Side-chain substitutions in a minibinder against phosphoribosyl-ATP pyrophosphatase

The surface under study on phosphoribosyl-ATP pyrophosphatase from Pseudomonadota is mostly helical, with two short loop segments. It is rich in glutamate and aspartate, interspersed with lysines, histidines and a few aromatic rings. The binder is a helical miniprotein of 92 residues. All structures and outcomes here are computed, with predicted complexes judged at their interface and nothing measured.

Target sequence: MKPPSGQDIFAVLDRALAERSQADAAKSYTASLYAGGTEKICAKISEEADEVVEAAAENDDNHVVHEIADLWFHCMVLLQSRGLNAQAVQDELARRFGVSGHDEKAARHGGGESRHD

Starting binder: GEEARRAREEAIAAVRELMRAADYVERSDVPEELRRIVKRLRRKLRRLLEDLEELDDGAEEEDMSMLQSALEFDREAVERALRELEEEERRQ

In silico complex, binder last:
Amino acid sequence: MKPPSGQDIFAVLDRALAERSQADAAKSYTASLYAGGTEKICAKISEEADEVVEAAAENDDNHVVHEIADLWFHCMVLLQSRGLNAQAVQDELARRFGVSGHDEKAARHGGGESRHD
Amino acid sequence: GEEARRAREEAIAAVRELMRAADYVERSDVPEELRRIVKRLRRKLRRLLEDLEELDDGAEEEDMSMLQSALEFDREAVERALRELEEEERRQ
Repeated sequence: MKPPSGQDIFAVLDRALAERSQADAAKSYTASLYAGGTEKICAKISEEADEVVEAAAENDDNHVVHEIADLWFHCMVLLQSRGLNAQAVQDELARRFGVSGHDEKAARHGGGESRHD
Repeated sequence: GEEARRAREEAIAAVRELMRAADYVERSDVPEELRRIVKRLRRKLRRLLEDLEELDDGAEEEDMSMLQSALEFDREAVERALRELEEEERRQ
């Protein structure tokens, strides 16, 4: 299992999804989602959320991962359709749970960096 | 291209076959839990069929990968339901 070329998979997917917004809707599933608009994309999100719940009830870990990946994919399409991306969601989660680079950078440098505000 | 058209057509045929299998399990004498599961599977397969049919014969294989993944999940679930039905029938 190889990671993408030093980039996280969400950044790679964000770029690919943005590029496919210009593709022919009859030739690309992703493009057909963009063409269908918010209603189509949200319907898929609702469907995939139901599938996640179903997979969890089946006690099958691989299927849980599969359905969550499908859900995340469609959520990322929604984000792109609104001019957003997965980074925006990652930033929000980092804010809520205190996961920031400042804490780790300060510890690694062993001395205080000052803010210049 | 031509390979994408065949993959799409084969996927459509597979979905229709799985829908028939799910219908067969649903109409059989099975526990209510299994009946609910196959009802949901038929609904999922119908939506998958609609997504496949919206694409034309030029759809790219890479852009069908999400649909192919859904097909494989649904296939496994239908096959499990069929095995459960067969086990019930063997006890008779």

Each round makes substitutions in the parent sequence, the best binder so far, and is compared with it. The starting binder has no reliably predicted placement on the target.

The first round changes leucine 67 to isoleucine in the binder's third helix, and the variant ranks lower. Isoleucine branches closer to the backbone and suits helices less well, but neither version docks convincingly, so no contact accounts for the drop.

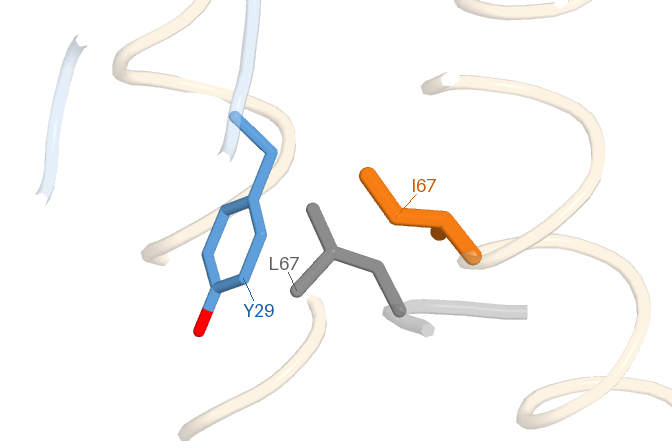
Leucine 67 to isoleucine beside target Tyr29, with the old side chain gray, the new one orange and the target's residues blue. Here and below, any dashes link polar atoms that lie close in one sampled model; the text follows the consensus of the predictions, so the two can differ.

Leucine 49 to alanine in the second helix, with methionine 66 to tyrosine in the third, is disfavored by the calculation. One side chain shrinks and the other becomes aromatic. The placement stays uncertain, and their effects cannot be separated.

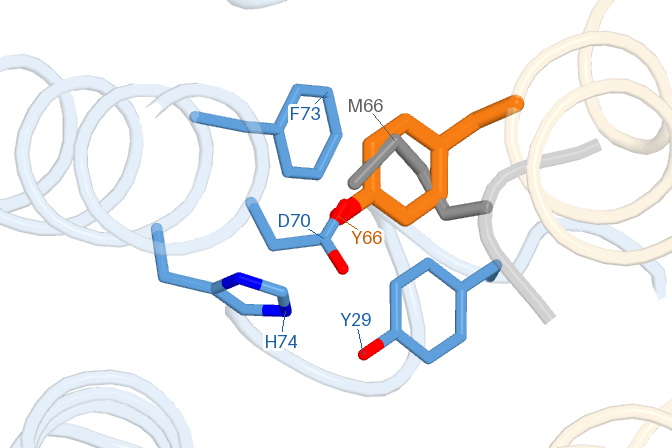
Methionine 66 to tyrosine, with target Tyr29, Asp70, Phe73 and His74.

Round three combines arginine 47 to glutamate and glutamate 54 to asparagine in the second helix with aspartate 63 to glutamate in the third. It is inferior by the score. Added negative charge may suit this acidic surface poorly, though there is no dependable pose to check that against.

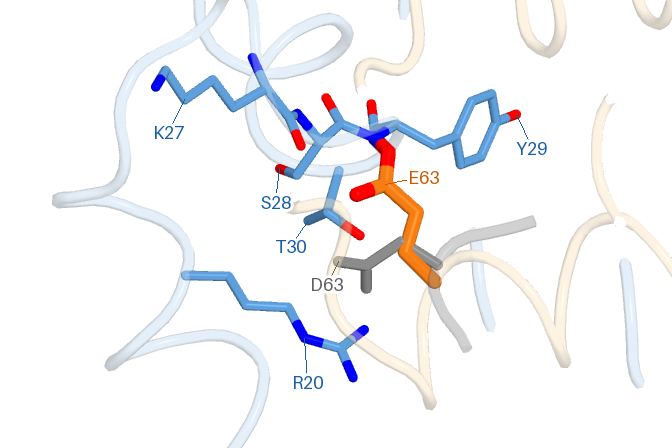
Aspartate 63 to glutamate, with target Arg20, Lys27, Ser28 and Tyr29.

Aspartate 63 to glycine, made alone, ranks about level with the parent sequence. Removing this acidic side chain does not by itself settle the binder on the target.

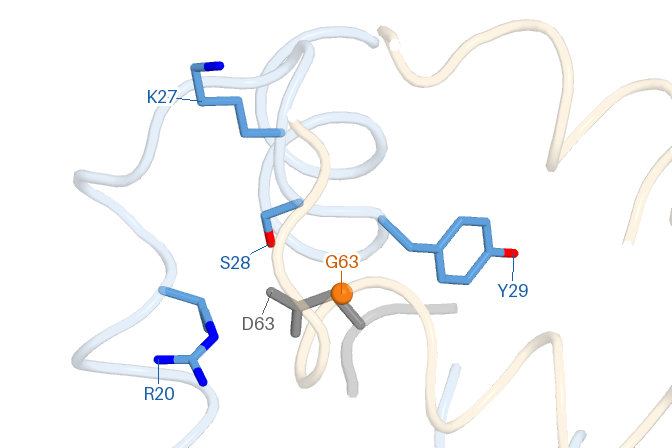
Aspartate 63 to glycine, with target Arg20, Lys27, Ser28 and Tyr29.

Next come alanine 59 to lysine, in the loop before the third helix, and arginine 80 to glutamine, within that helix. The calculation disfavors the pair. A positive charge is in effect relocated, and docking remains too uncertain to suggest a cause.

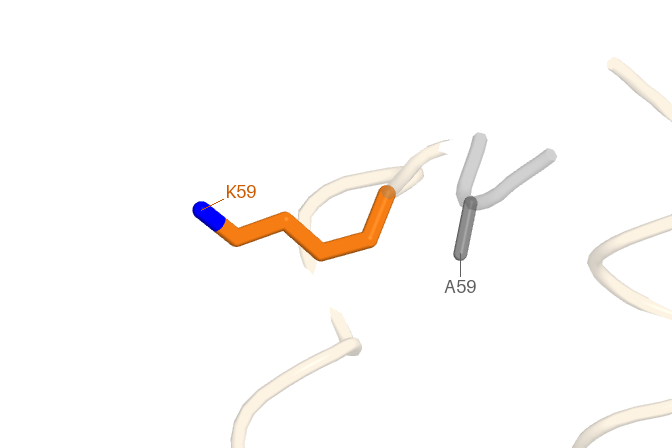
Alanine 59 to lysine, with the old binder laid onto the new pose and no target residue close enough to draw.

With glutamate 60 to methionine in the same loop and phenylalanine 73 to methionine in the third helix, the binder ranks lower. Flexible, nonpolar chains replace a charge and a ring, again without trustworthy contacts to compare.

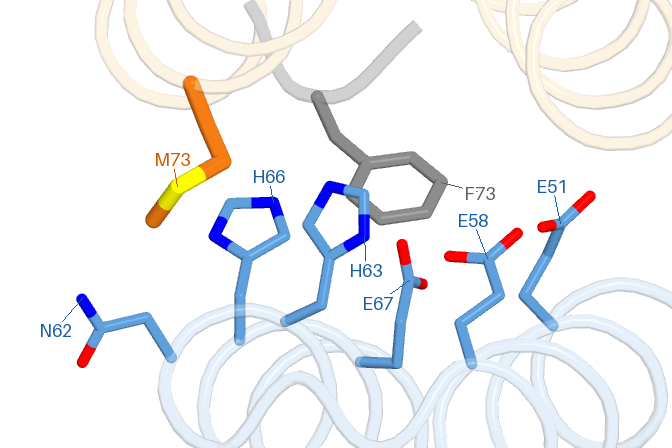
Phenylalanine 73 to methionine, with target Asn62, His63, His66 and Glu67.

Aspartate 51 to leucine in the second helix, together with phenylalanine 73 to arginine, is inferior by the score. The binder becomes more positive yet remains unplaced, so charge opposite to the target's is apparently not enough. The parent sequence is still the starting one.

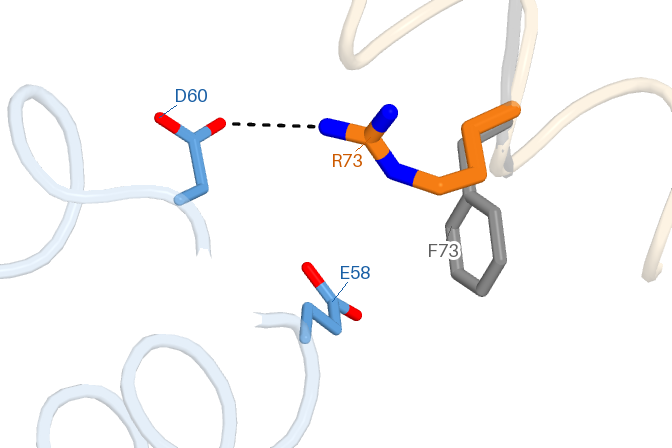
Phenylalanine 73 to arginine, with the old binder laid onto the new pose, near target Glu58 and Asp60.

Round eight makes three substitutions in the third helix: aspartate 63 to glycine, methionine 66 to tyrosine and alanine 70 to asparagine. The variant ranks far higher and becomes the parent sequence. A well-defined complex now appears, in which binder Gly63 forms a main-chain hydrogen bond with the backbone of target Tyr29. Binder Tyr66 lies against the target's Tyr29, Phe73 and His74 and hydrogen bonds to its Asp70, while binder Asn70 only grazes target His66 and Asp70.

Plausibly, glycine lets the backbones approach while the tyrosine ring fills an aromatic patch. No single substitution can take the credit, however: the glycine alone changed little, and the tyrosine ranked lower when paired with alanine at 49.

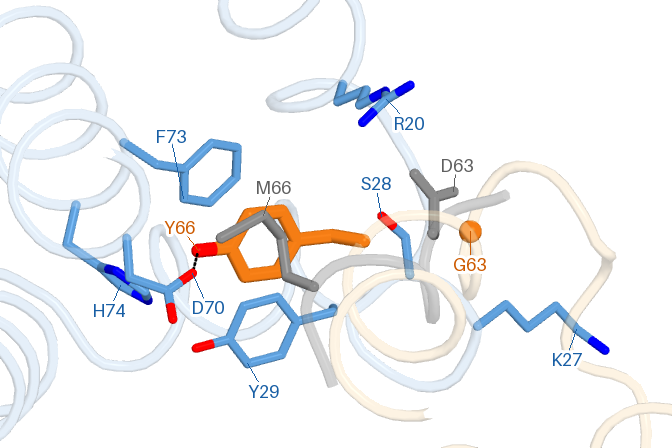
Methionine 66 to tyrosine and aspartate 63 to glycine, with target Lys27, Tyr29, Asp70, Phe73 and His74.

Lysine 44 to tyrosine and arginine 47 to leucine, both in the second helix, are strongly disfavored by the calculation. In the parent sequence, binder Lys44 rests against target Glu51 and forms a salt bridge with Glu67, and binder Arg47 lies along target Glu47 and pairs with Glu51. The variant no longer has a reliable placement. Neutral side chains cannot balance this cluster of carboxylates, which probably explains the loss, though either substitution might dominate.

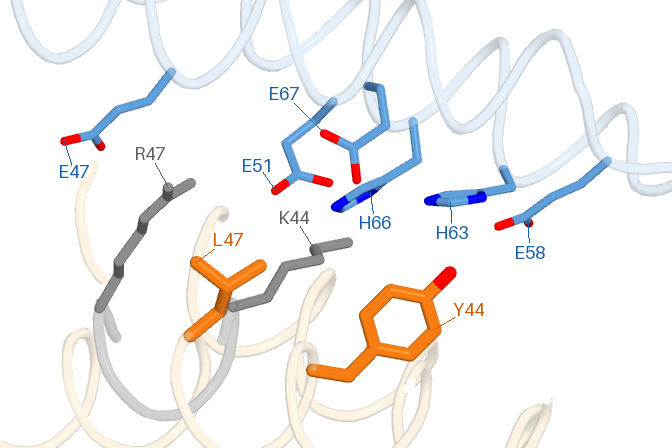
Lysine 44 to tyrosine and arginine 47 to leucine, laid onto the earlier pose, with target Glu47, Glu51 and Glu67.

Glutamate 33 to glutamine, in the second helix, leaves the ranking essentially unchanged and is not kept. The glutamate has no persistent target contact here, and the neutral amide just brushes target Glu58 and Asn59. Binder Lys44 also gains packing against target Glu67. Charge at this edge seems to matter little.

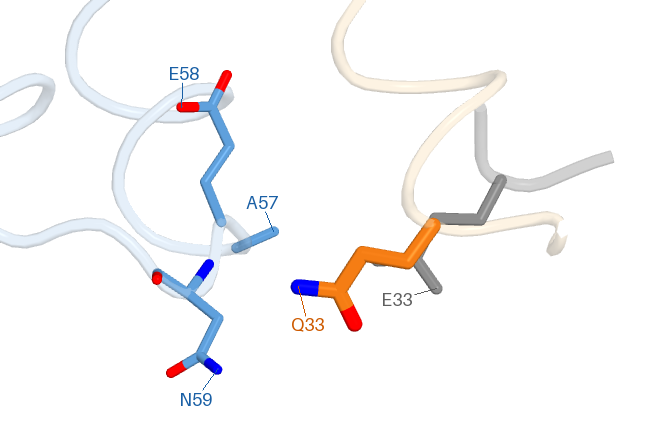
Glutamate 33 to glutamine, with target Ala57, Glu58 and Asn59.

Alanine 59 to isoleucine in the loop, with tyrosine 66 to leucine in the third helix, is far inferior by the score. Binder position 59 touches target Lys27 either way. Leucine at 66 still meets target Tyr29 and Phe73 but loses His74 and the hydrogen bond to Asp70. Binder Leu55 also leaves target Ser28, and new contacts from binder Glu60 to target Lys27 and binder Asn70 to target His66 do not compensate. Poorer filling of the aromatic patch is a likely cause, although the isoleucine may contribute.

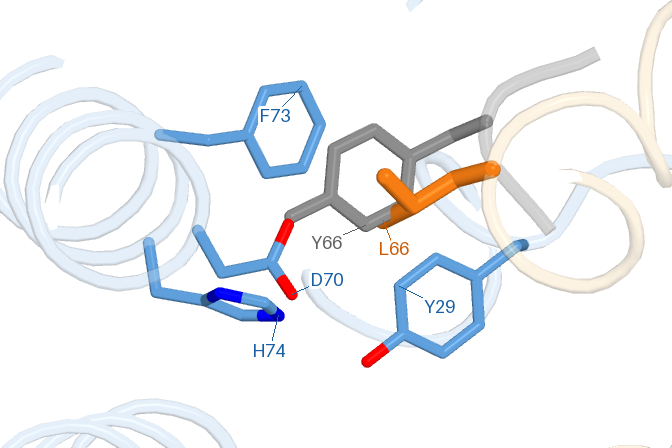
Tyrosine 66 to leucine, with target Tyr29, Asp70, Phe73 and His74.

Round twelve joins isoleucine 37 to histidine and arginine 43 to lysine in the second helix with glycine 63 to tyrosine in the third. It ranks far lower, and the placement becomes uncertain. In the parent sequence, binder Ile37 skims target Glu58, Arg43 forms salt bridges with target Glu51 and Glu54, and Gly63 bonds to the target backbone at Tyr29. A bulky ring could obstruct that close approach, and lysine may span the glutamates less well than arginine, but neither idea is tested alone.

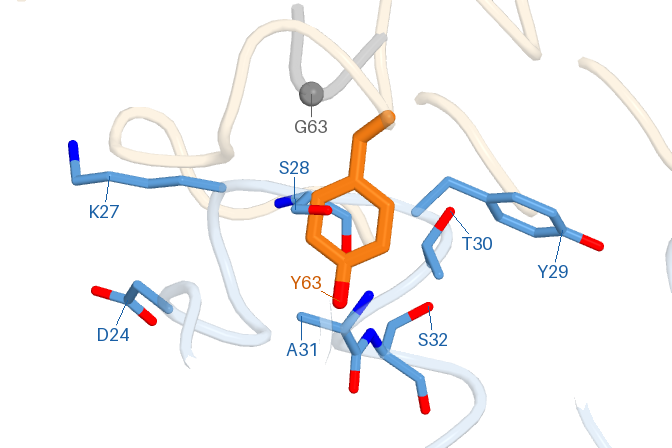
Glycine 63 to tyrosine, laid onto the earlier pose, with target Lys27, Ser28, Tyr29 and Thr30.

Methionine 19 to arginine in the first helix and aspartate 74 to isoleucine in the third are favored by the calculation, and both enter the parent sequence. Neither position holds a lasting target contact before or after. Instead, binder Arg40 gives up packing on target His63, gains a salt bridge with Glu51 and settles against Ala55 and Glu67. The effect appears indirect, perhaps through greater net positive charge or a small shift of the helices.

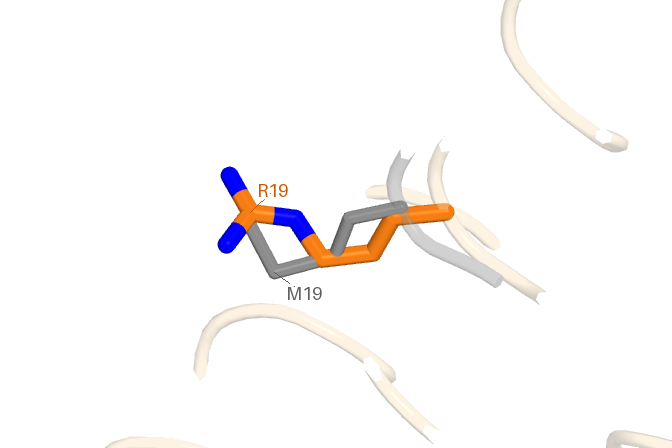
Methionine 19 to arginine, with no target residue close enough to draw.

Arginine 80 to lysine, in the third helix, is superior by the score and is carried forward. Lysine keeps the salt bridge with target Asp60 but drops the hydrogen bond to His63. Binder Leu55 gains packing on target Lys27, while hydrogen bonds from binder Arg40 to target His63 and binder Asn70 to target Asp70 disappear. These contacts do not clearly explain the gain, but they suggest the charge pair matters more than the bond to histidine.

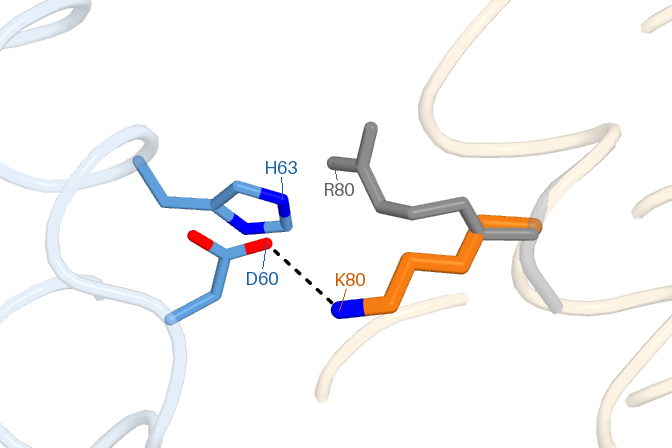
Arginine 80 to lysine, with target Asp60 and His63.

Tyrosine 24 to glutamate in the first helix, with glutamate 89 to lysine in the third, makes no appreciable difference to the score and is set aside. Neither site engages the target consistently in either form, and the return of the bond between binder Asn70 and target Asp70 brings no evident benefit.

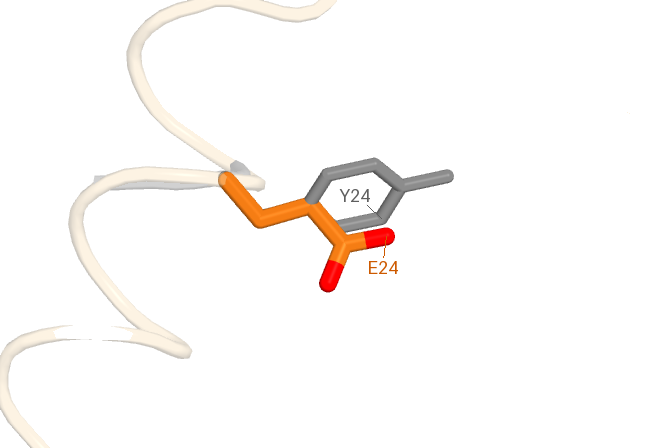
Tyrosine 24 to glutamate, with no target residue close enough to draw.

Glutamate 26 to isoleucine, also in the first helix, ranks about the same, so the parent sequence stands. Neither side chain has a stable target contact. Binder Glu33 loses its packing and hydrogen bond to the backbone at target Asn59, again suggesting a forgiving edge.

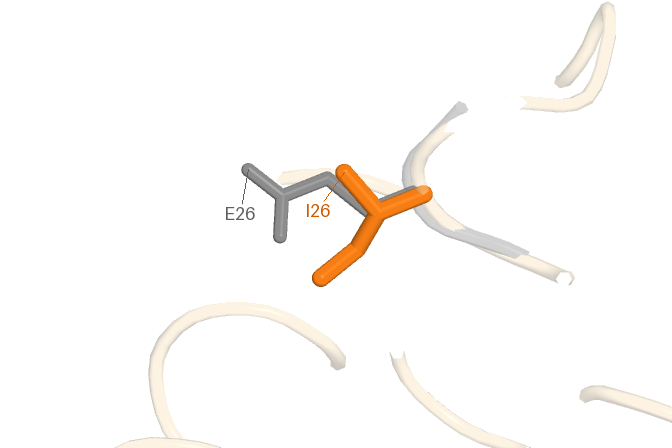
Glutamate 26 to isoleucine, with no target residue close enough to draw.

For tyrosine 66 to phenylalanine in the third helix, the calculation shows no clear preference, and tyrosine stays. Phenylalanine retains the packing on target Tyr29, Phe73 and His74 and touches Asp70 without a hydrogen bond. Binder Arg40 gains a hydrogen bond to target His63, and binder Asn70 to target His66 and Asp70, while binder Leu55 slips off target Lys27. The hydroxyl looks dispensable, which points to the ring as the useful feature.

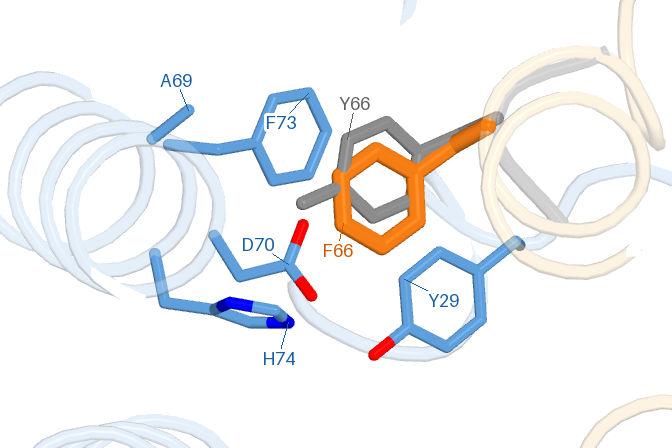
Tyrosine 66 to phenylalanine, with target Tyr29, Ala69, Asp70, Phe73 and His74.

The best design comes from round fourteen and carries Arg19, Gly63, Tyr66, Asn70, Ile74 and Lys80. It ranks far higher than the start, and its interface is predicted with confidence.

Final binder: GEEARRAREEAIAAVRELRRAADYVERSDVPEELRRIVKRLRRKLRRLLEDLEELDDGAEEEGMSYLQSNLEFIREAVEKALRELEEEERRQ

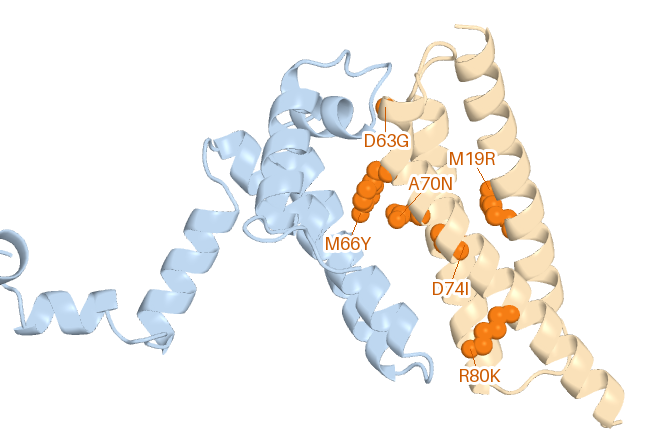
The final complex, with the target pale blue, the binder pale orange and side chains that differ from the start as orange spheres.

The predictions favor an aromatic ring, tyrosine or phenylalanine, at binder position 66 against target Tyr29, Phe73 and His74, with glycine at 63 beside the Tyr29 backbone. They also favor a basic second helix, whose Arg40, Arg43, Lys44 and Arg47 together meet target Glu47, Glu48, Glu51, Glu54, Glu58, Glu67 and Asp70. Lysine is preferred to arginine at binder position 80, opposite target Asp60.

Supporting contacts in the model include binder Asp51 and Glu54 with target Lys44 and Lys40, binder Leu67 on target Tyr29, and binder Phe73 on target Asn62, His63 and His66. The binder's Leu55, Asp56 and Ala59 lie along the target loop around Lys27. Binder Arg19 and Ile74 are favored as a pair despite making no steady contact, and positions 24, 26, 33 and 89 appear tolerant. The predictions argue against neutralizing binder positions 44 and 47, placing bulk at 63 or giving up the ring at 66, although each warning rests on substitutions made in combination.